Side-chain replacements in a minibinder against a bacterial DUF2958 domain-containing protein

Target sequence: MKMLLDEQRAQLVRNHENNYEYEDYTPVVKLFVCVGGNATWLLTELDPDSNIAFGLCDLGLGFPEVGSVDLTELEEAMGWRLERDRHWTATQTLSEYASAARAARMIVA

Starting binder, 89 residues: GVMEEAERLLDRIEELMKEVDSDELEATFGNPLLFYLMIKLAMKDVRRGAERALSPEEVKRRAERYLGLAREFLERVERYVEEERRRRQ

Computed backbone of the complex, before any changes:
């Protein structure tokens, strides 16, 4: 199963290419790992040259943070453990999710 | 500095993980690959410069946090490898 739908990947790339002014995008996709860990990523941007994404990252360590993740390395390491939330649609901007996550010490989505 | 030390710890962790099946590490430590990957990717982000809208103080704080996590993880992996070597003797 592809970790990103073609439409999601295209939107993430457009957000990256258009982000000269650091727009507060609404996340495009939610990825997670719940086997062997409890990690969640709400992604807004993807650099197509490096395959490095940007978004709100919760490693399950109690300090969710806006940051980057290398999707190539993530897919290779996690394989089937890495899942896309197929029924999830963002209802807030990235900064709003980040503020709520900081208060809760985990992503609330 | 903190970044160079973190890189050395991550290189050492990667080297040690080659001595052990990743499935065995997962059974023993939970999700060690996820832990290693998260630290590695987080340090790459710090290394590429500041995260957007982060002060120099916050960049330093994140780098020190990830270095601490890398040290803890290295200690756990080293303990596991040492125990495996003893079992084989």
């Amino acid at each position: 199963m592809k970790m990103l739908l073609d439409e999601q990947r295209a939107q993430l790339v457009r957000n990256h290419e258009n982000n000269y002014e650091y727009e507060d995008y609404t996340p495009v996709v939610k990825l997670f790992v719940c086997v062997g860990g409890n990690a969640t990523w709400l992604l807004t941007e993807l650099d197509p040259d490096s395959n490095i994404a940007f978004g709100l990252c919760d490693l399950g360590l109690g300090f969710p943070e806006v940051g980057s993740v290398d999707l190539t390395e993530l897919e290779e390491a996690m394989g089937w453990r890495l899942e896309r939330d197929r029924h999830w649609t963002a209802t807030q901007t990235l900064s709003e999710y980040a503020s709520a996550a900081r208060a809760a010490r985990m992503i609330v989505a | 500095g903190v970044m160079e030390e973190a890189e050395r710890l991550l290189d050492r962790i990667e080297e040690l993980m080659k001595e052990v099946d990743s499935d065995e590490l997962e059974a023993t430590f939970g999700n060690p690959l996820l832990f290693y990957l998260m630290i590695k990717l987080a340090m790459k982000d710090v290394r590429r410069g500041a995260e957007r809208a982060l002060s120099p103080e916050e960049v330093k704080r994140r780098a020190e946090r990830y270095l601490g996590l890398a040290r803890e993880f290295l200690e756990r992996v080293e303990r596991y490898v040492e125990e495996e070597r003893r079992r084989r003797q």

The site on the DUF2958 protein has a hydrophobic centre formed by target A39 and W41 on a strand, L59 and L61 in a loop, and the helical residues L74, A77 and M78. Around it lie the polar target residues E65, S68, E73 and R81. The binder lays helix 3 across this centre, while its helix 2 reaches target R81 and its helix 4 meets target F63 and E65.

All structures and effects described here are predicted, and none rests on a measurement. Each mutant is made from and compared with the incumbent, the best design up to that point.

1. The predicted consequence of F35->K is stronger binding. On binder helix 3, both side chains rest against target L61, but the pose shifts: binder L41 gains target E73 and L74, binder Y66 gains target L59, and binder L34 leaves target M78. Lysine may suit this loop by offering a flexible hydrocarbon stem with a water-compatible tip, although the benefit could also come from the shift. This mutant becomes the incumbent.

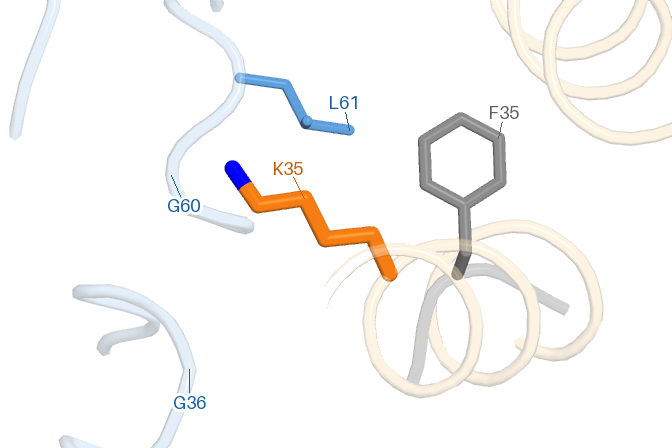
Binder F35->K, with the old side chain in gray, the new one in orange, and target G36, G60 and L61 in blue. Each close-up shows one of several predicted models, with close polar atoms joined by dashes; the discussion ignores those that don't recur across predictions.

2. In simulations of the complex, the L41->K mutant is predicted to bind far less favorably than the incumbent. Binder L41, midway along helix 3, lies against target E73 and L74, whereas the lysine mutant cannot be placed reliably. Burying a charge beside target L74 probably costs more than any attraction to E73 returns.

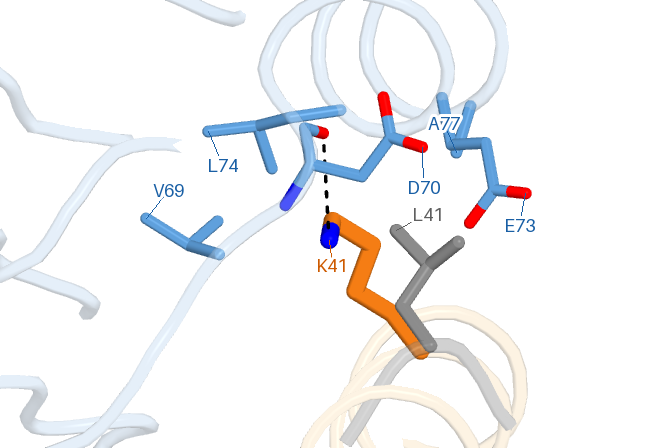
Binder L41->K with target V69, D70, E73, L74 and A77.

3. If L41->Y is applied, binding is expected to fall sharply. Leucine's fit against target E73 and L74 again gives way to an uncertain binding mode. Tyrosine is uncharged, so its large, rigid ring may simply not fit against the target helix. Leucine stays.

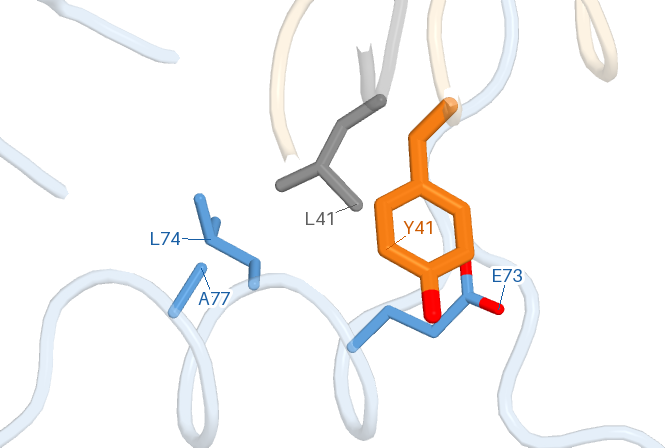
Binder L41->Y, with the mutant laid onto the earlier design's pose, beside target E73, L74 and A77.

4. The binder with A42->F should, by prediction, bind much less avidly than the incumbent. This helix 3 alanine only grazes target L59. Phenylalanine contacts target C57 and L59, and binder L34 gains target G36. The added contacts do not explain the loss, though a ring may be too bulky where the helix runs close to the target.

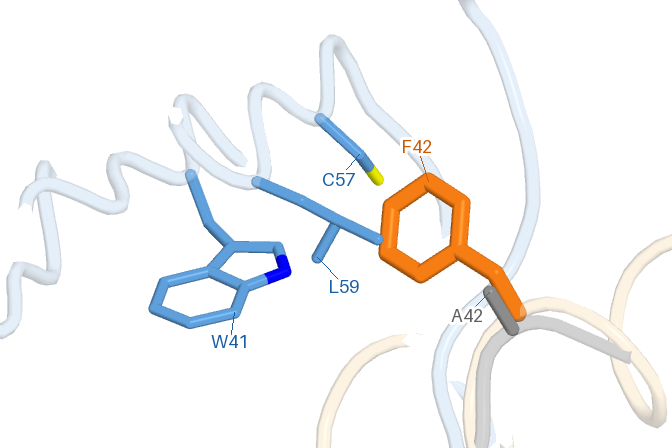
Binder A42->F with target W41, C57 and L59.

5. The next replacement is M38->D, which greatly harms modelled binding. Binder M38 extends from helix 3 to target A39, L59 and M78, and with aspartate no dependable complex emerges. A short, charged side chain would presumably leave this hydrophobic hollow unfilled while losing its own hydration.

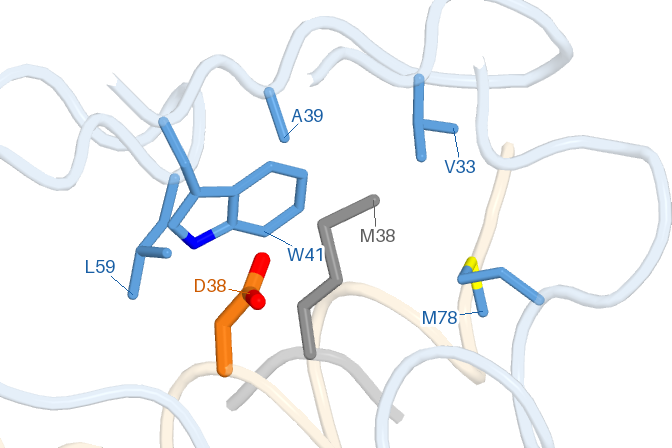
Binder M38->D with target V33, A39, W41, L59 and M78.

6. With K35->S in place, the binder is predicted to hold the target more loosely. Serine scarcely reaches target L61, against which lysine rests. Binder Y66 and L69 also lose target F63, although binder L34 gains target G36 and M78. Serine appears too short to stand in for the lysine stem, and K35 is retained.

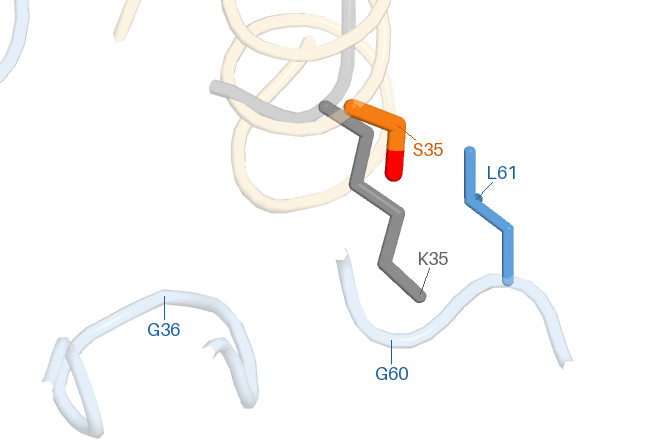
Binder K35->S with target G36, G60 and L61.

7. The computed consequence of I39->Q is much weaker binding. Binder I39, one helical turn from K35, also leans on target L61, while the glutamine mutant has no well-defined placement. A polar amide is probably a poor partner for that leucine, and it may also disturb the binder's own packing.

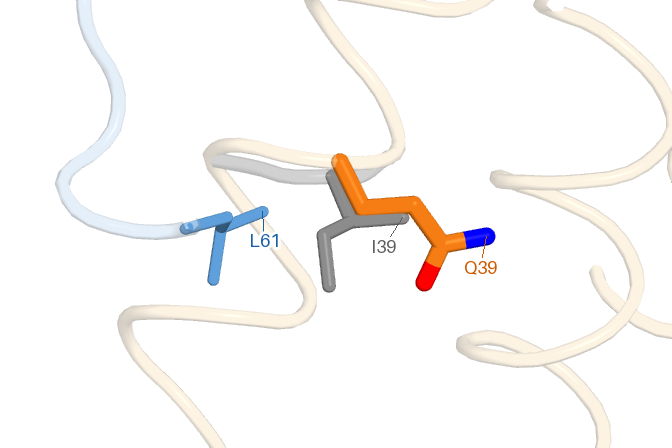
Binder I39->Q with target L61.

8. In simulations, the N31->A mutant is predicted to bind more favorably than the incumbent. Early in helix 3, asparagine sits against target G36, which alanine only brushes. Binder L34 gains target G36 and M78, and binder L37 gains target A77. Meanwhile, binder R62 loses its hydrogen bond to the target V66 backbone, and binder Y66 leaves target L59 and F63. The smaller, helix-favoring residue may let this end of the helix settle better. This mutant becomes the incumbent.

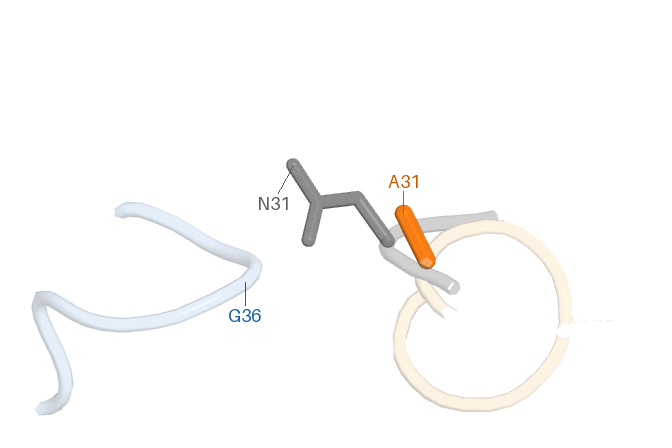
Binder N31->A with target G36.

9. If M38->W is applied, predicted binding drops steeply. In the incumbent, binder M38 nestles among target V33, A39, W41, L59 and M78, but tryptophan yields no trustworthy arrangement. Together with the aspartate result, this suggests that the hollow needs a side chain that is both nonpolar and slender.

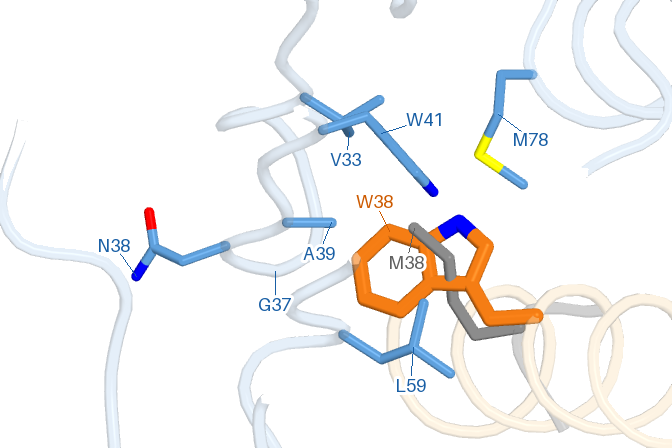
Binder M38->W with target V33, G37, N38, A39, W41, L59 and M78.

10. The binder with K35->T is expected to bind far less avidly than the incumbent. Threonine keeps the contact with target L61, and binder R62 regains its hydrogen bond to the target V66 backbone, so the contacts do not account for the decline. Loss of the charge, or the low helix propensity of a beta-branched residue, may contribute.

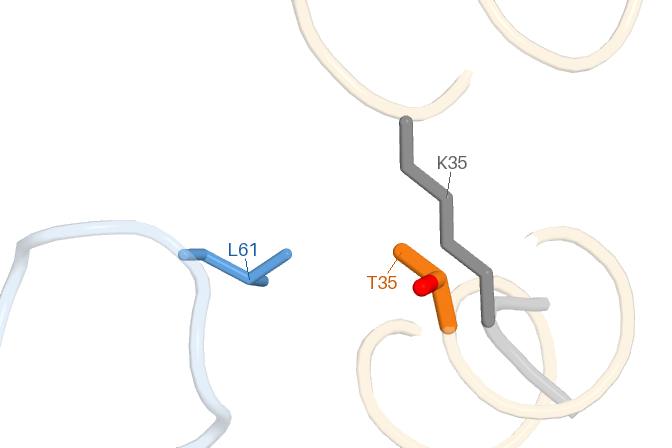
Binder K35->T with target L61.

11. At the same position, K35->V strongly impairs computed binding. Valine also contacts target L61. Binder R52 gains a salt bridge to target E45 and contact with target F54, and binder R62 bonds to the target V66 backbone. However, binder M38 loses target A39, and binder D45 loses target G67 and its hydrogen bond to the target S68 backbone. As with threonine, touching L61 seems insufficient, and lysine stays.

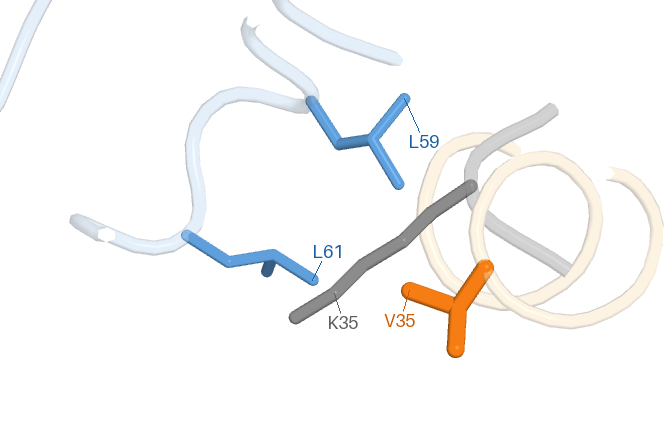
Binder K35->V, with the old binder laid onto the new pose, beside target L59 and L61.

12. With L37->H in place, the binder is predicted to hold the target more tightly. This helix 3 leucine contacts target A77 and M78, whereas histidine keeps only A77, and nothing changes elsewhere. The contacts leave the gain unexplained, though a partly polar ring may suit the rim of the hydrophobic patch. This mutant becomes the incumbent.

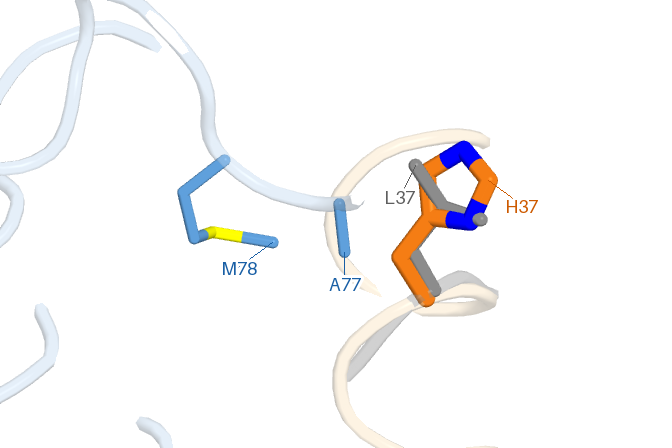
Binder L37->H with target A77 and M78.

13. The predicted consequence of E26->R is weaker binding. Binder E26, on helix 2, forms a salt bridge with target R81, while arginine finds no lasting partner. Binder M38 gains target L61, and binder L41 loses target L74. Exchanging an attractive charge pair for like charges is the probable cause, and glutamate is kept.

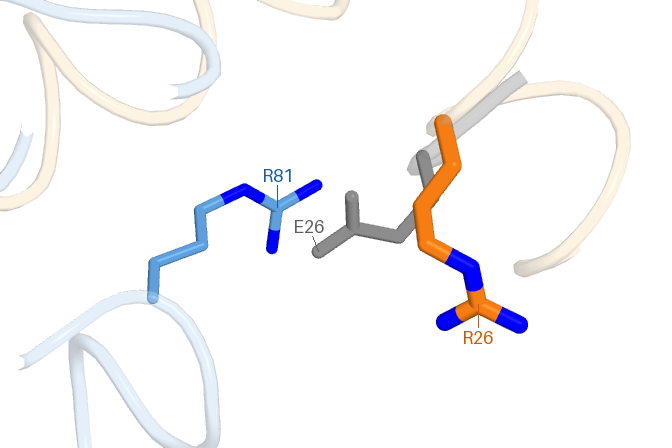
Binder E26->R with target R81.

14. In simulations, the D23->E mutant is predicted to bind about as favorably as the incumbent. Neither side chain at this helix 2 position engages the target persistently, so lengthening it while keeping the charge plausibly matters little. The replacement is not carried forward.

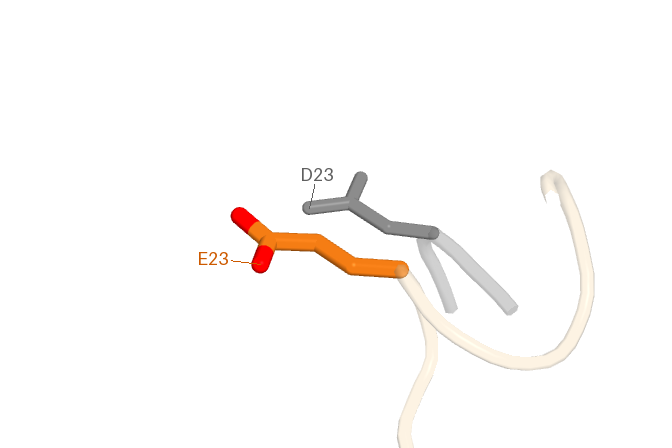
Binder D23->E, with no target residue near enough to be drawn.

15. If K44->R is applied, binding is expected to fall substantially. Binder K44, on helix 3, forms a salt bridge with target E73, and arginine keeps that bridge while also lying against the glutamate. Elsewhere, binder A31 gains target G36 and binder R62 bonds to the target V66 backbone, but binder M38 loses target W41, and binder D45 loses target G67 and a hydrogen bond to target S68. The bulkier charged group may unseat these neighboring contacts.

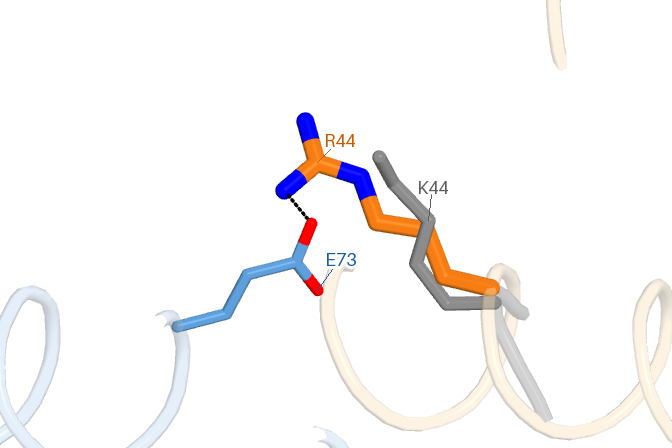
Binder K44->R with target E73.

16. The binder with K44->M is predicted to bind much less avidly than the incumbent. Methionine touches target E73 but cannot form the salt bridge. Read alongside the arginine mutant, this suggests that both the charge and the slim shape of lysine matter, and it remains in place.

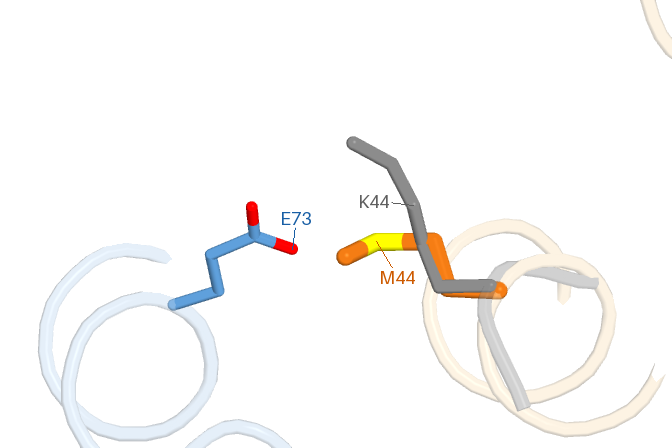
Binder K44->M with target E73.

17. The next replacement is L41->A, which markedly reduces modelled binding. Leucine reaches target E73 and L74, whereas alanine makes no persistent contact. Binder M38 loses target W41, and binder D45 loses target G67 and its bond to the target S68 backbone. Binder A31, K35 and I39 gain contacts with target G36, the L59 backbone and L61, respectively, but these apparently cannot offset the gap left by leucine.

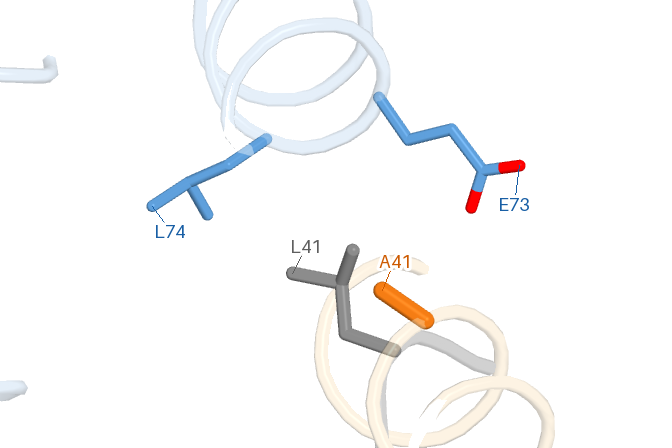
Binder L41->A with target E73 and L74.

18. With R65->V in place, the binder is predicted to hold the target about as before. On helix 4, valine preserves arginine's contact with target F63 but gives up its salt bridge to target E65, while binder R62 gains a hydrogen bond to the target V66 backbone. The bridge seems dispensable, perhaps because binder R62 also pairs with that glutamate. The incumbent is unchanged.

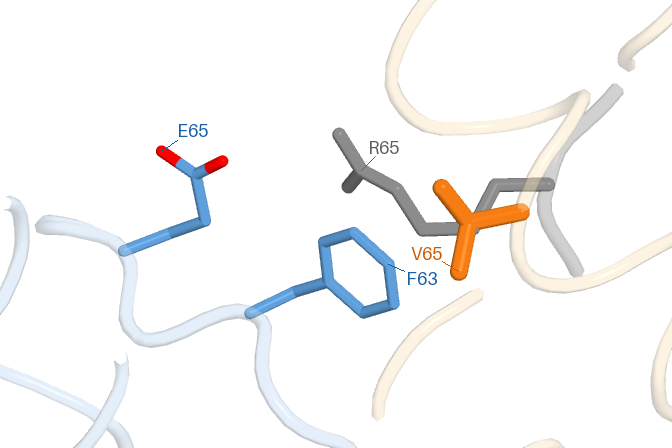
Binder R65->V with target F63 and E65.

The best design overall is F35->K/N31->A/L37->H. It is predicted to bind far better than the starting binder, and its interface is modelled with confidence.

Final sequence: GVMEEAERLLDRIEELMKEVDSDELEATFGAPLLKYHMIKLAMKDVRRGAERALSPEEVKRRAERYLGLAREFLERVERYVEEERRRRQ

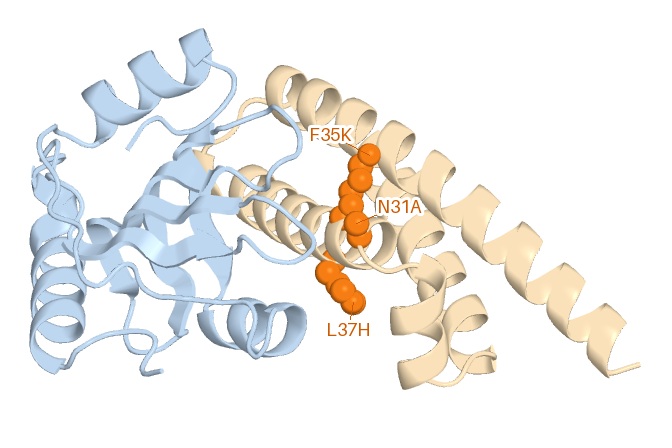
The whole final complex, with the target in pale blue, the binder in pale orange, and the side chains that differ from the start as orange spheres.

For this target, the predictions favor an interface carried by binder helix 3, with medium-sized nonpolar side chains at its centre: M38 in the hollow formed by target V33, A39, W41, L59 and M78, and L41 against target E73 and L74. Around these, they favor small residues at binder positions 31 and 42, isoleucine over glutamine at 39, a long, flexible lysine at 35 beside target L61, and histidine at 37 beside target A77. The charge pairs worth keeping are binder K44 with target E73 and binder E26 with target R81. Binder L34 adds packing, binder D45 and R48 hydrogen-bond to target S68, and binder R62 pairs with target E65, though no mutant tests these directly. Binder positions 23 and 65 tolerate the replacements tried.

The predictions disfavor the charged and large aromatic residues tried at binder positions 38 and 41, truncation at 41, a bulky ring at 42, short or beta-branched residues at 35, charge reversal at 26, and either arginine or methionine at 44. Throughout, the fit of a side chain appears to matter more for predicted binding than whether it adds contacts.